The target is a YCII-related domain-containing protein from Actinomycetes.

Target sequence: MKYILLAYTNKADWDSVDIESPEFLAMCQFYEDLGKELTESGEFVATEGLAHPSLTTTVRKGEGGAVAVDGPYAESKEVLASYAIVDTASHDRAVEIAARIAEAVGDTIEIRPIPDGAEGSVPADGAAPAGS

Starting minibinder: GIKELEKLAKEFAKDPKKVQEVLKALRKLIEMPLPKKEFEEILKIAKKVLERLKEVIEEGKKKGEMVFKQMFQVEFVEKIIKKAKKKLGIKNN

Modelled complex:
Amino acid sequence: MKYILLAYTNKADWDSVDIESPEFLAMCQFYEDLGKELTESGEFVATEGLAHPSLTTTVRKGEGGAVAVDGPYAESKEVLASYAIVDTASHDRAVEIAARIAEAVGDTIEIRPIPDGAEGSVPADGAAPAGS
Amino acid sequence: GIKELEKLAKEFAKDPKKVQEVLKALRKLIEMPLPKKEFEEILKIAKKVLERLKEVIEEGKKKGEMVFKQMFQVEFVEKIIKKAKKKLGIKNN
């Protein structure tokens, strides 16, 4: 099943990134190695890093049509920095991958399944209300 | 100097693991009080470094490598280019 891994980072940490630091270089190496491992195991689907949150545009419904405003939908100390999509045999495997990222990089990882129409789109409790 | 920067940029072009040496040299030189001719060379070299960085990132993405942190390096080189253009009196973009 496919899972999206949403990586959130502290806004202050983003604004203070030092590209010459050993910590930055270690994060680059970690991600390169992780991507290689997941590609070799067939679990890698996609990844992207996002631009600085100051470049966000939010579009929403207004009374006279759609309205676009600068800035994120919600203000937060943690901002979405990147995502990956993995195709794993279980949710526990997706959690293992996310835990490695969180430990190596310090980001908070939100995991959500991406339904393929067979498993993720319908509750598993069946038709009978067996006494809830 | 400029000759050392050119050497490091050529080494980086052949071996992407040598990115830090060229970035460090760019940072040092862009802040120095240099003749206009030397800023012209910094601009030329920085543009080549930027192109190569983007190629390395794109190649990594095609291989399934997670290389998005390297976008901070791209942004750094873009800032170097802006500074060099400003010192030369050239319009940005």

Everything said here about binding comes from prediction, with structures and outcomes alike computed rather than measured.

Round 1 makes the edit K24Y in the binder's second helix, where the lysine just grazes target E20. Predicted affinity falls sharply. The variant cannot be placed reliably on the target, and so light a contact hardly explains the loss. The starting design remains the parent, the best design so far, from which each variant is made.

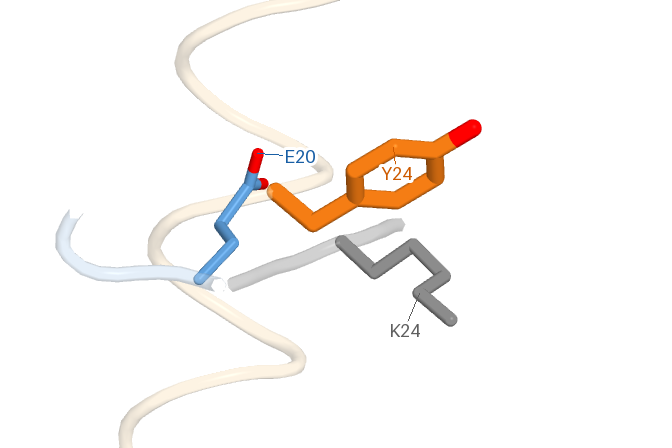
Binder edit K24Y beside target E20, with the old side chain gray, the new one orange and target residues blue. Here and below, any dashes link polar atoms that lie close in one sampled model; a bond that most other predictions lack is treated as absent in the text.

Round 2 combines R27E, M66N and F72K. Binder R27 forms a salt bridge with target E20, the loop residue M66 rests against target Y31, L34, G35 and T47, and F72 in helix 4 meets target W14, V17 and F24. The modelled interaction gets much weaker, leaving no dependable binding geometry. Charge repulsion and lost hydrophobic contact are both plausible causes, but the edits cannot be judged separately.

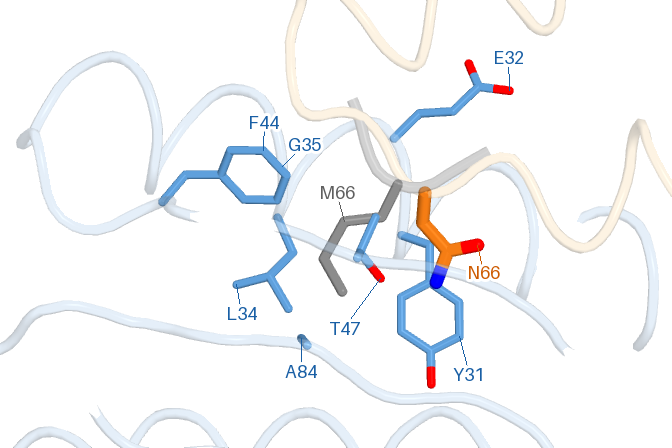
M66N, overlaid on the parent's pose, near target Y31, L34, G35 and T47.

Round 3 tries L23F, at a helix 2 leucine that only brushes target I19. Predicted binding is weaker, and the binder's placement becomes uncertain. The ring may be too bulky here, though the contacts do not show why.

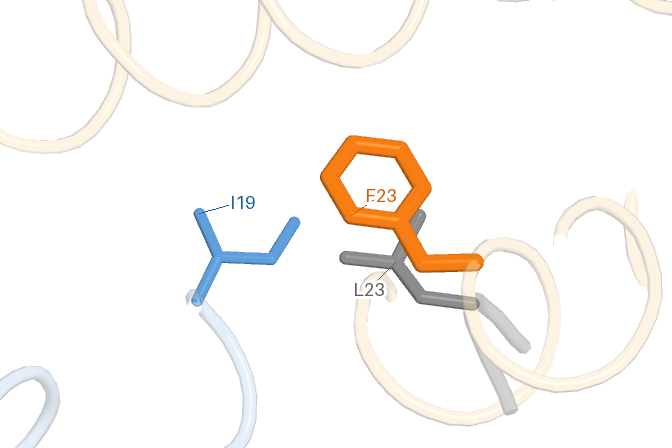
L23F beside target I19.

In round 4, R27Y alone replaces the arginine that lies along target E20 and pairs with its charge. The edit is expected to hurt badly, and no trustworthy complex emerges. Tyrosine keeps a large side chain but cannot form a salt bridge, which suggests that the positive charge matters beside this acidic target loop.

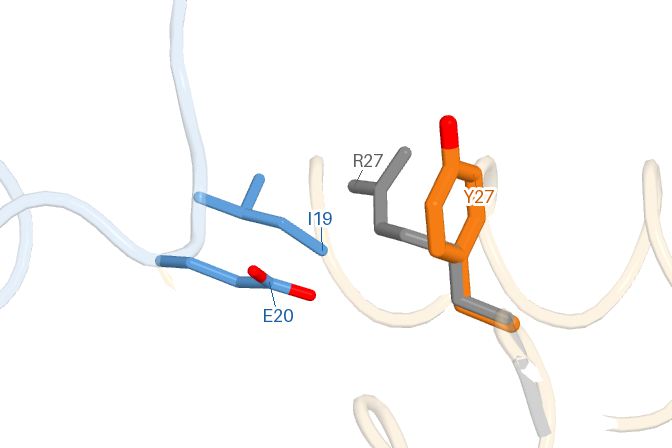
R27Y, overlaid on the parent's pose, with target I19 and E20.

Round 5 introduces F76M in helix 4, where the phenylalanine leans on target I19. Predicted affinity drops steeply, with no settled position for the binder. Methionine is also hydrophobic, so the site may depend on the broad, rigid face of a ring.

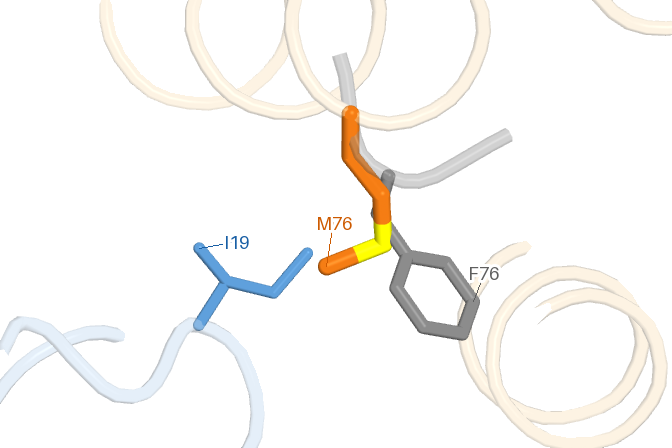
F76M next to target I19.

Round 6 tests Q20G. This helix 2 glutamine hydrogen-bonds to the backbone of target I19 and touches target L25. The modelled interaction gets weaker, and how the variant docks is unclear. Glycine has no side chain to supply either contact and tends to destabilize helices, so either effect could contribute.

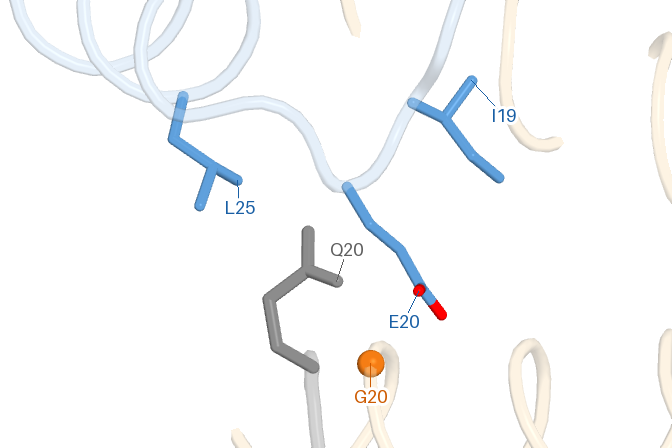
Q20G with target I19, E20 and L25.

Round 7 brings together K61H, V67L and Q70R. Binder K61, in helix 3, forms a salt bridge with target E48, V67 in the following loop has no consistent target contact, and Q70 in helix 4 touches target C28. Predicted binding is stronger, and this variant becomes the parent.

H61 gives up the salt bridge and sits against target T47. L67 reaches target E32, while R70 keeps the C28 contact and adds a salt bridge to E32. Better engagement of this target helix may account for the gain, although no single edit can take the credit.

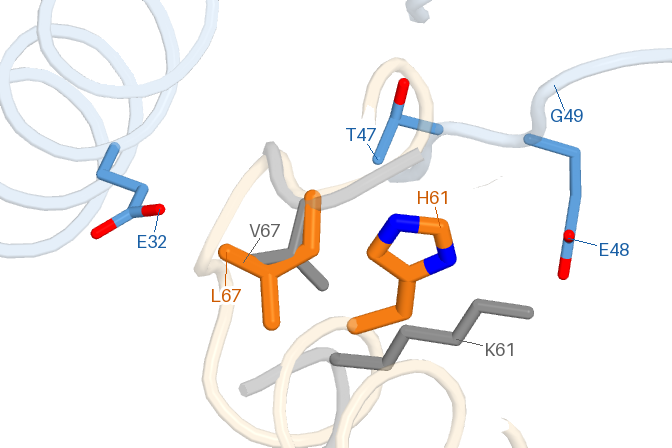
K61H and V67L with target E32, T47, E48 and G49.

The edit in round 8 is K69D, in helix 4. In the parent, this lysine lies against target Y31 and makes a salt bridge with target D107. Predicted affinity falls a long way, and the complex is no longer well defined. Aspartate probably loses twice, offering less hydrocarbon to the tyrosine ring and bringing a like charge toward D107.

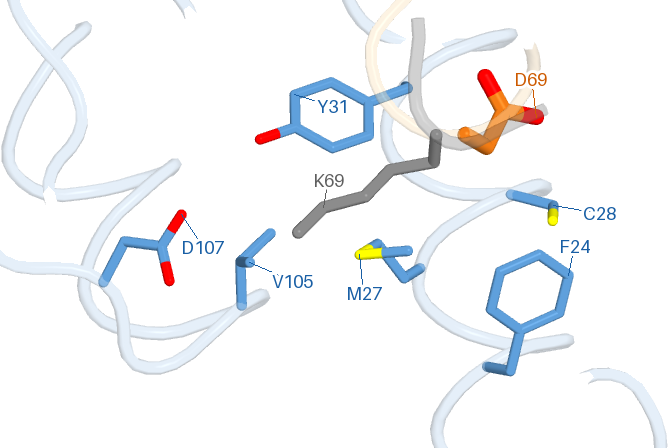
K69D among target F24, M27, Y31, V105 and D107.

Round 9 applies R27Q, H61Y and F72I. The old residues provide, respectively, the salt bridge to target E20, a contact with target T47, and cover for target W14, V17 and F24. Together the edits are expected to hurt considerably, and they yield no credible placement. Losing the charge at binder position 27 fits the R27Y result, but the other edits may also contribute.

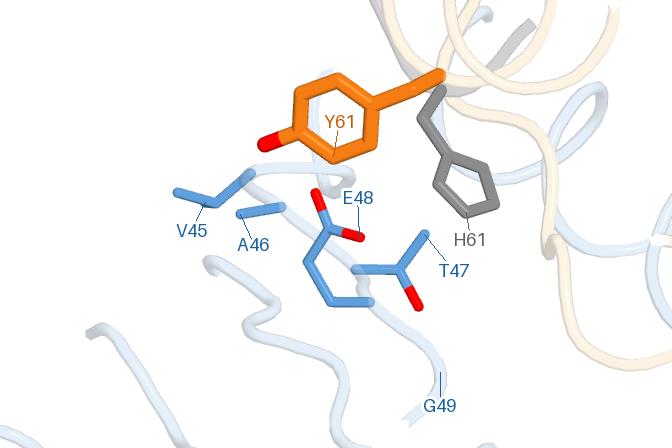
H61Y, overlaid on the parent's pose, beside target residues V45 to G49.

Round 10 groups Q20M, K24E and G64F. Binder Q20 holds its hydrogen bond to target I19, K24 now rests against target E20, and the backbone of the loop residue G64 hydrogen-bonds to target T39. Predicted binding is far weaker, with the docking unresolved. Methionine cannot replace the glutamine's hydrogen bond, glutamate may repel E20, and phenylalanine may distort the loop. Their shares of the loss are unknown.

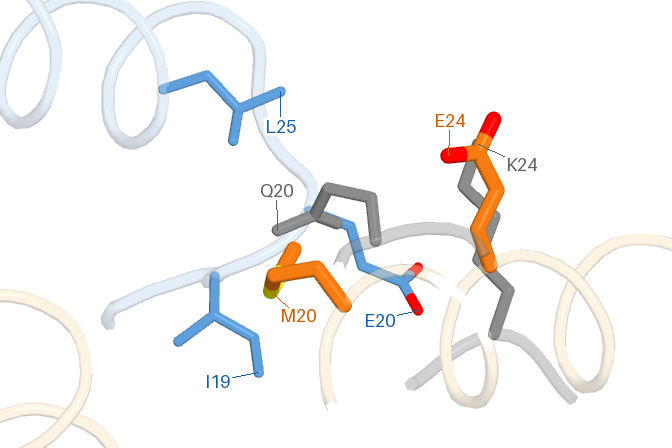
Q20M and K24E near target I19, E20 and L25.

Round 11 makes the edit F68A in helix 4, where the ring contacts target Y31, T47, E48, G49 and S82. Predicted affinity rises sharply, and the alanine is carried forward in the new parent.

A68 only skims target T47, E48, G49 and S82, but other binder residues gain contacts. H61 now hydrogen-bonds to the backbone of target T47 and lies against E48, while L23 settles onto target I19. The ring was probably too large for this spot and kept the binder from seating well. A side chain that touches many residues can still be in the way.

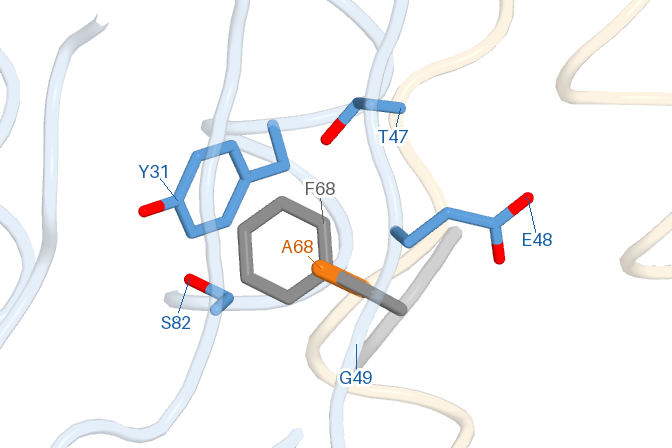
F68A with target Y31, T47, E48, G49 and S82.

Round 12 joins Q20F, K69V and F72M. Binder Q20 contacts target I19 and L25, and F72 covers target W14, V17 and F24. K69 now runs past target M27, Y31 and V105 while pairing with D107. The modelled interaction weakens greatly, and no convincing arrangement is found. The replacements are all hydrophobic, but they sacrifice a hydrogen bond, a salt bridge and a fitted ring, any of which could matter.

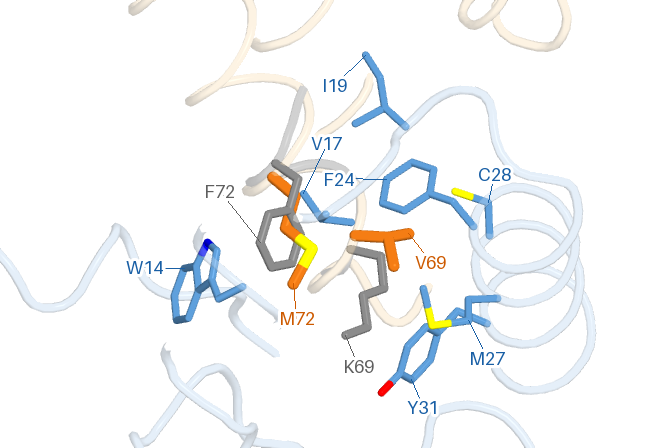
K69V and F72M with target W14, V17, F24, M27 and Y31.

Round 13 consists of K24L, E65Q and F76V. Binder K24 touches target E20, E65 in the loop makes only glancing contact with target T47, and F76 meets target I19. Predicted affinity is much lower, and the binding mode is uncertain. Positions 24 and 76 have each fared poorly when edited alone, so this result says little about E65Q.

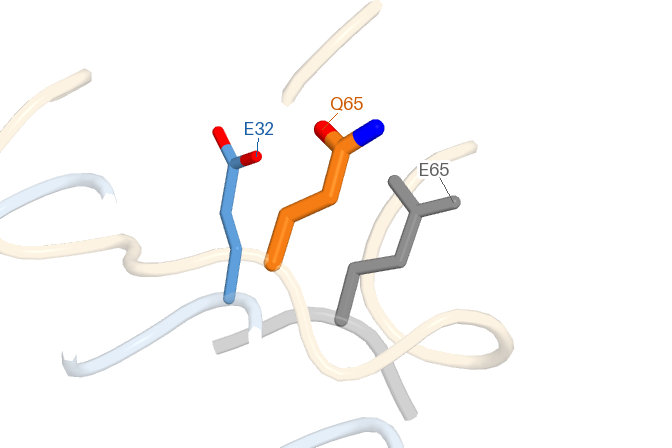
E65Q, overlaid on the parent's pose, with target E32.

Round 14 tries L67D, K69R and E75Y. Binder L67 touches target E32, and K69 spans target M27, Y31, V105 and D107. E75, in helix 4, hydrogen-bonds to target W14 and sits against H52. Predicted binding is much weaker.

R69 keeps the salt bridge, also reaches target F24 and C28, and hydrogen-bonds to the backbone of V105. Y75 touches target W14 and H52, with the hydrogen bond now going to H52. However, D67 merely grazes target Y31, binder E65 comes close to the like-charged target E32, and both the G64 hydrogen bond and the R70 salt bridge disappear. Disruption around the binder's loop may outweigh the added contacts, though no edit is isolated as the cause.

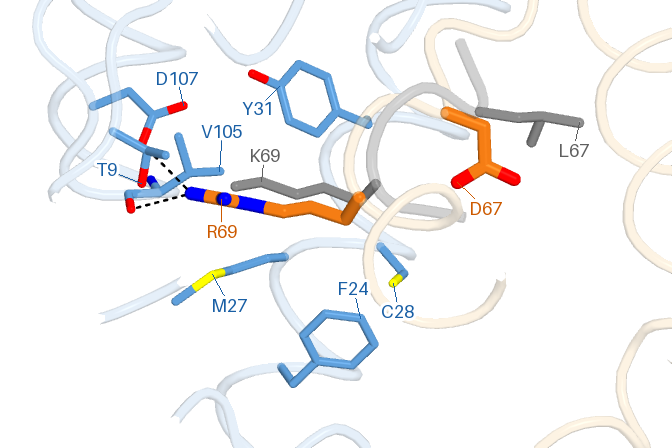
K69R and L67D with target F24, M27, C28, Y31, V105 and D107.

In round 15, M71L changes a helix 4 methionine that lies over target G49. Predicted affinity falls. Leucine keeps that contact and adds target L50, so the contacts do not explain the decline. Its branched shape may suit this strand less well than a flexible methionine does.

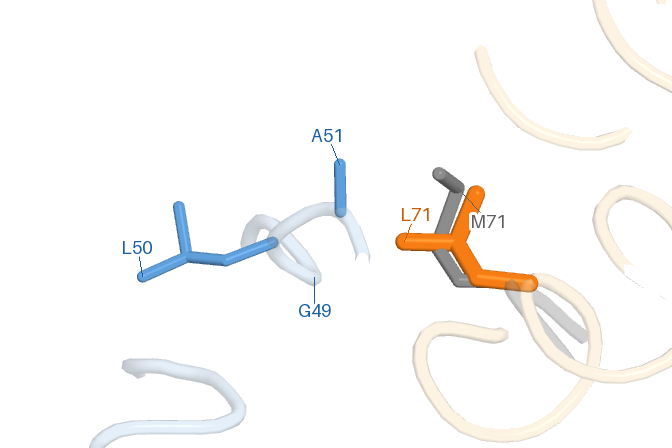
M71L beside target G49, L50 and A51.

Round 16 tests K24N, at the lysine resting against target E20. The modelled interaction gets weaker. Asparagine scarcely reaches E20, binder Q20 loses touch with target L25, and binder R27 loses a salt bridge that it makes to target D18 in the parent. A long, positive side chain may help align helix 2 with the acidic loop, which would also fit the results with tyrosine, glutamate and leucine.

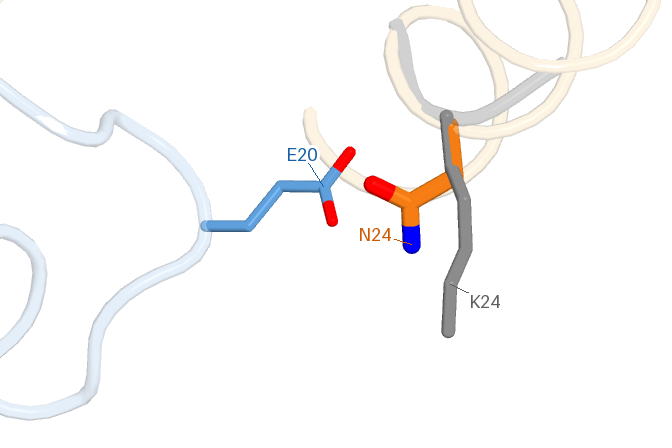
K24N beside target E20.

Round 17 combines G64L, M66E and E75Q. Binder G64 hydrogen-bonds to target T39, M66 nestles among target Y31, L34, G35, F44 and T47, and E75 engages target W14 and H52. These edits are expected to hurt severely, and the variant has no reliable placement. Putting a charge into the methionine's largely hydrophobic site is a plausible cause, but the other edits cannot be excluded.

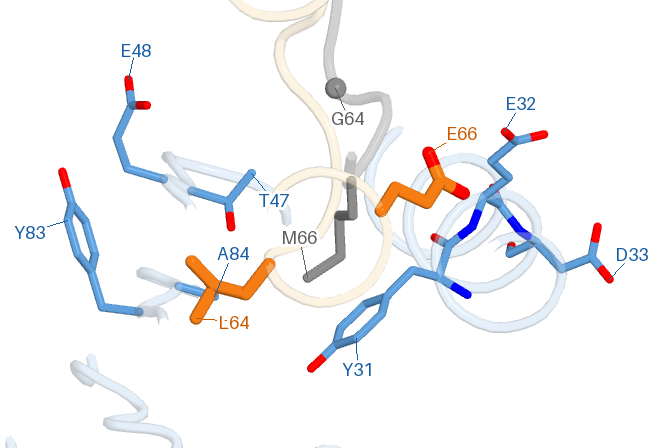
M66E and G64L, overlaid on the parent's pose, near target Y31, E32, T47 and A84.

The best design overall comes from round 11 and carries K61H, V67L, F68A and Q70R. Its predicted binding is far stronger than that of the start, and its interface is modelled with confidence.

Final minibinder: GIKELEKLAKEFAKDPKKVQEVLKALRKLIEMPLPKKEFEEILKIAKKVLERLKEVIEEGHKKGEMLAKRMFQVEFVEKIIKKAKKKLGIKNN

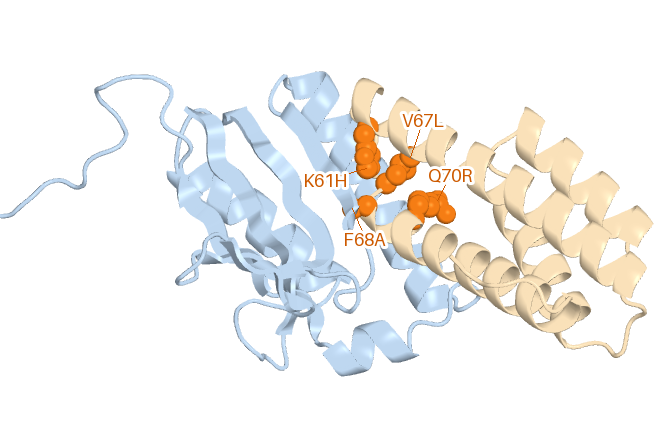
The final complex, with the target pale blue, the binder pale orange and side chains that differ from the start as orange spheres.

For this target, the predictions favor a small side chain at binder position 68, facing the strand from T47 to G49. They also favor long, positive side chains at binder positions 24 and 27, beside target D18 and E20, and lysine at 69, which crosses target Y31 to reach D107. Binder Q20 supplies a hydrogen bond to the target backbone, while L23 and the ring of F76 meet target I19. Over target G49, methionine at 71 is preferred to leucine.

Binder H61, L67 and R70 are favored as a set, engaging target T47, E48, C28 and E32. The binder's hydrophobic M66 and F72 and its hydrogen-bonding G64 and E75 also appear worth keeping, though they were only ever changed alongside other residues.

The predictions argue against aromatic rings at binder positions 23, 24, 27 and 68, and against acidic side chains facing the target's own acids. They also caution against judging an edit by the contacts it adds, since the largest predicted gain comes from trimming a side chain.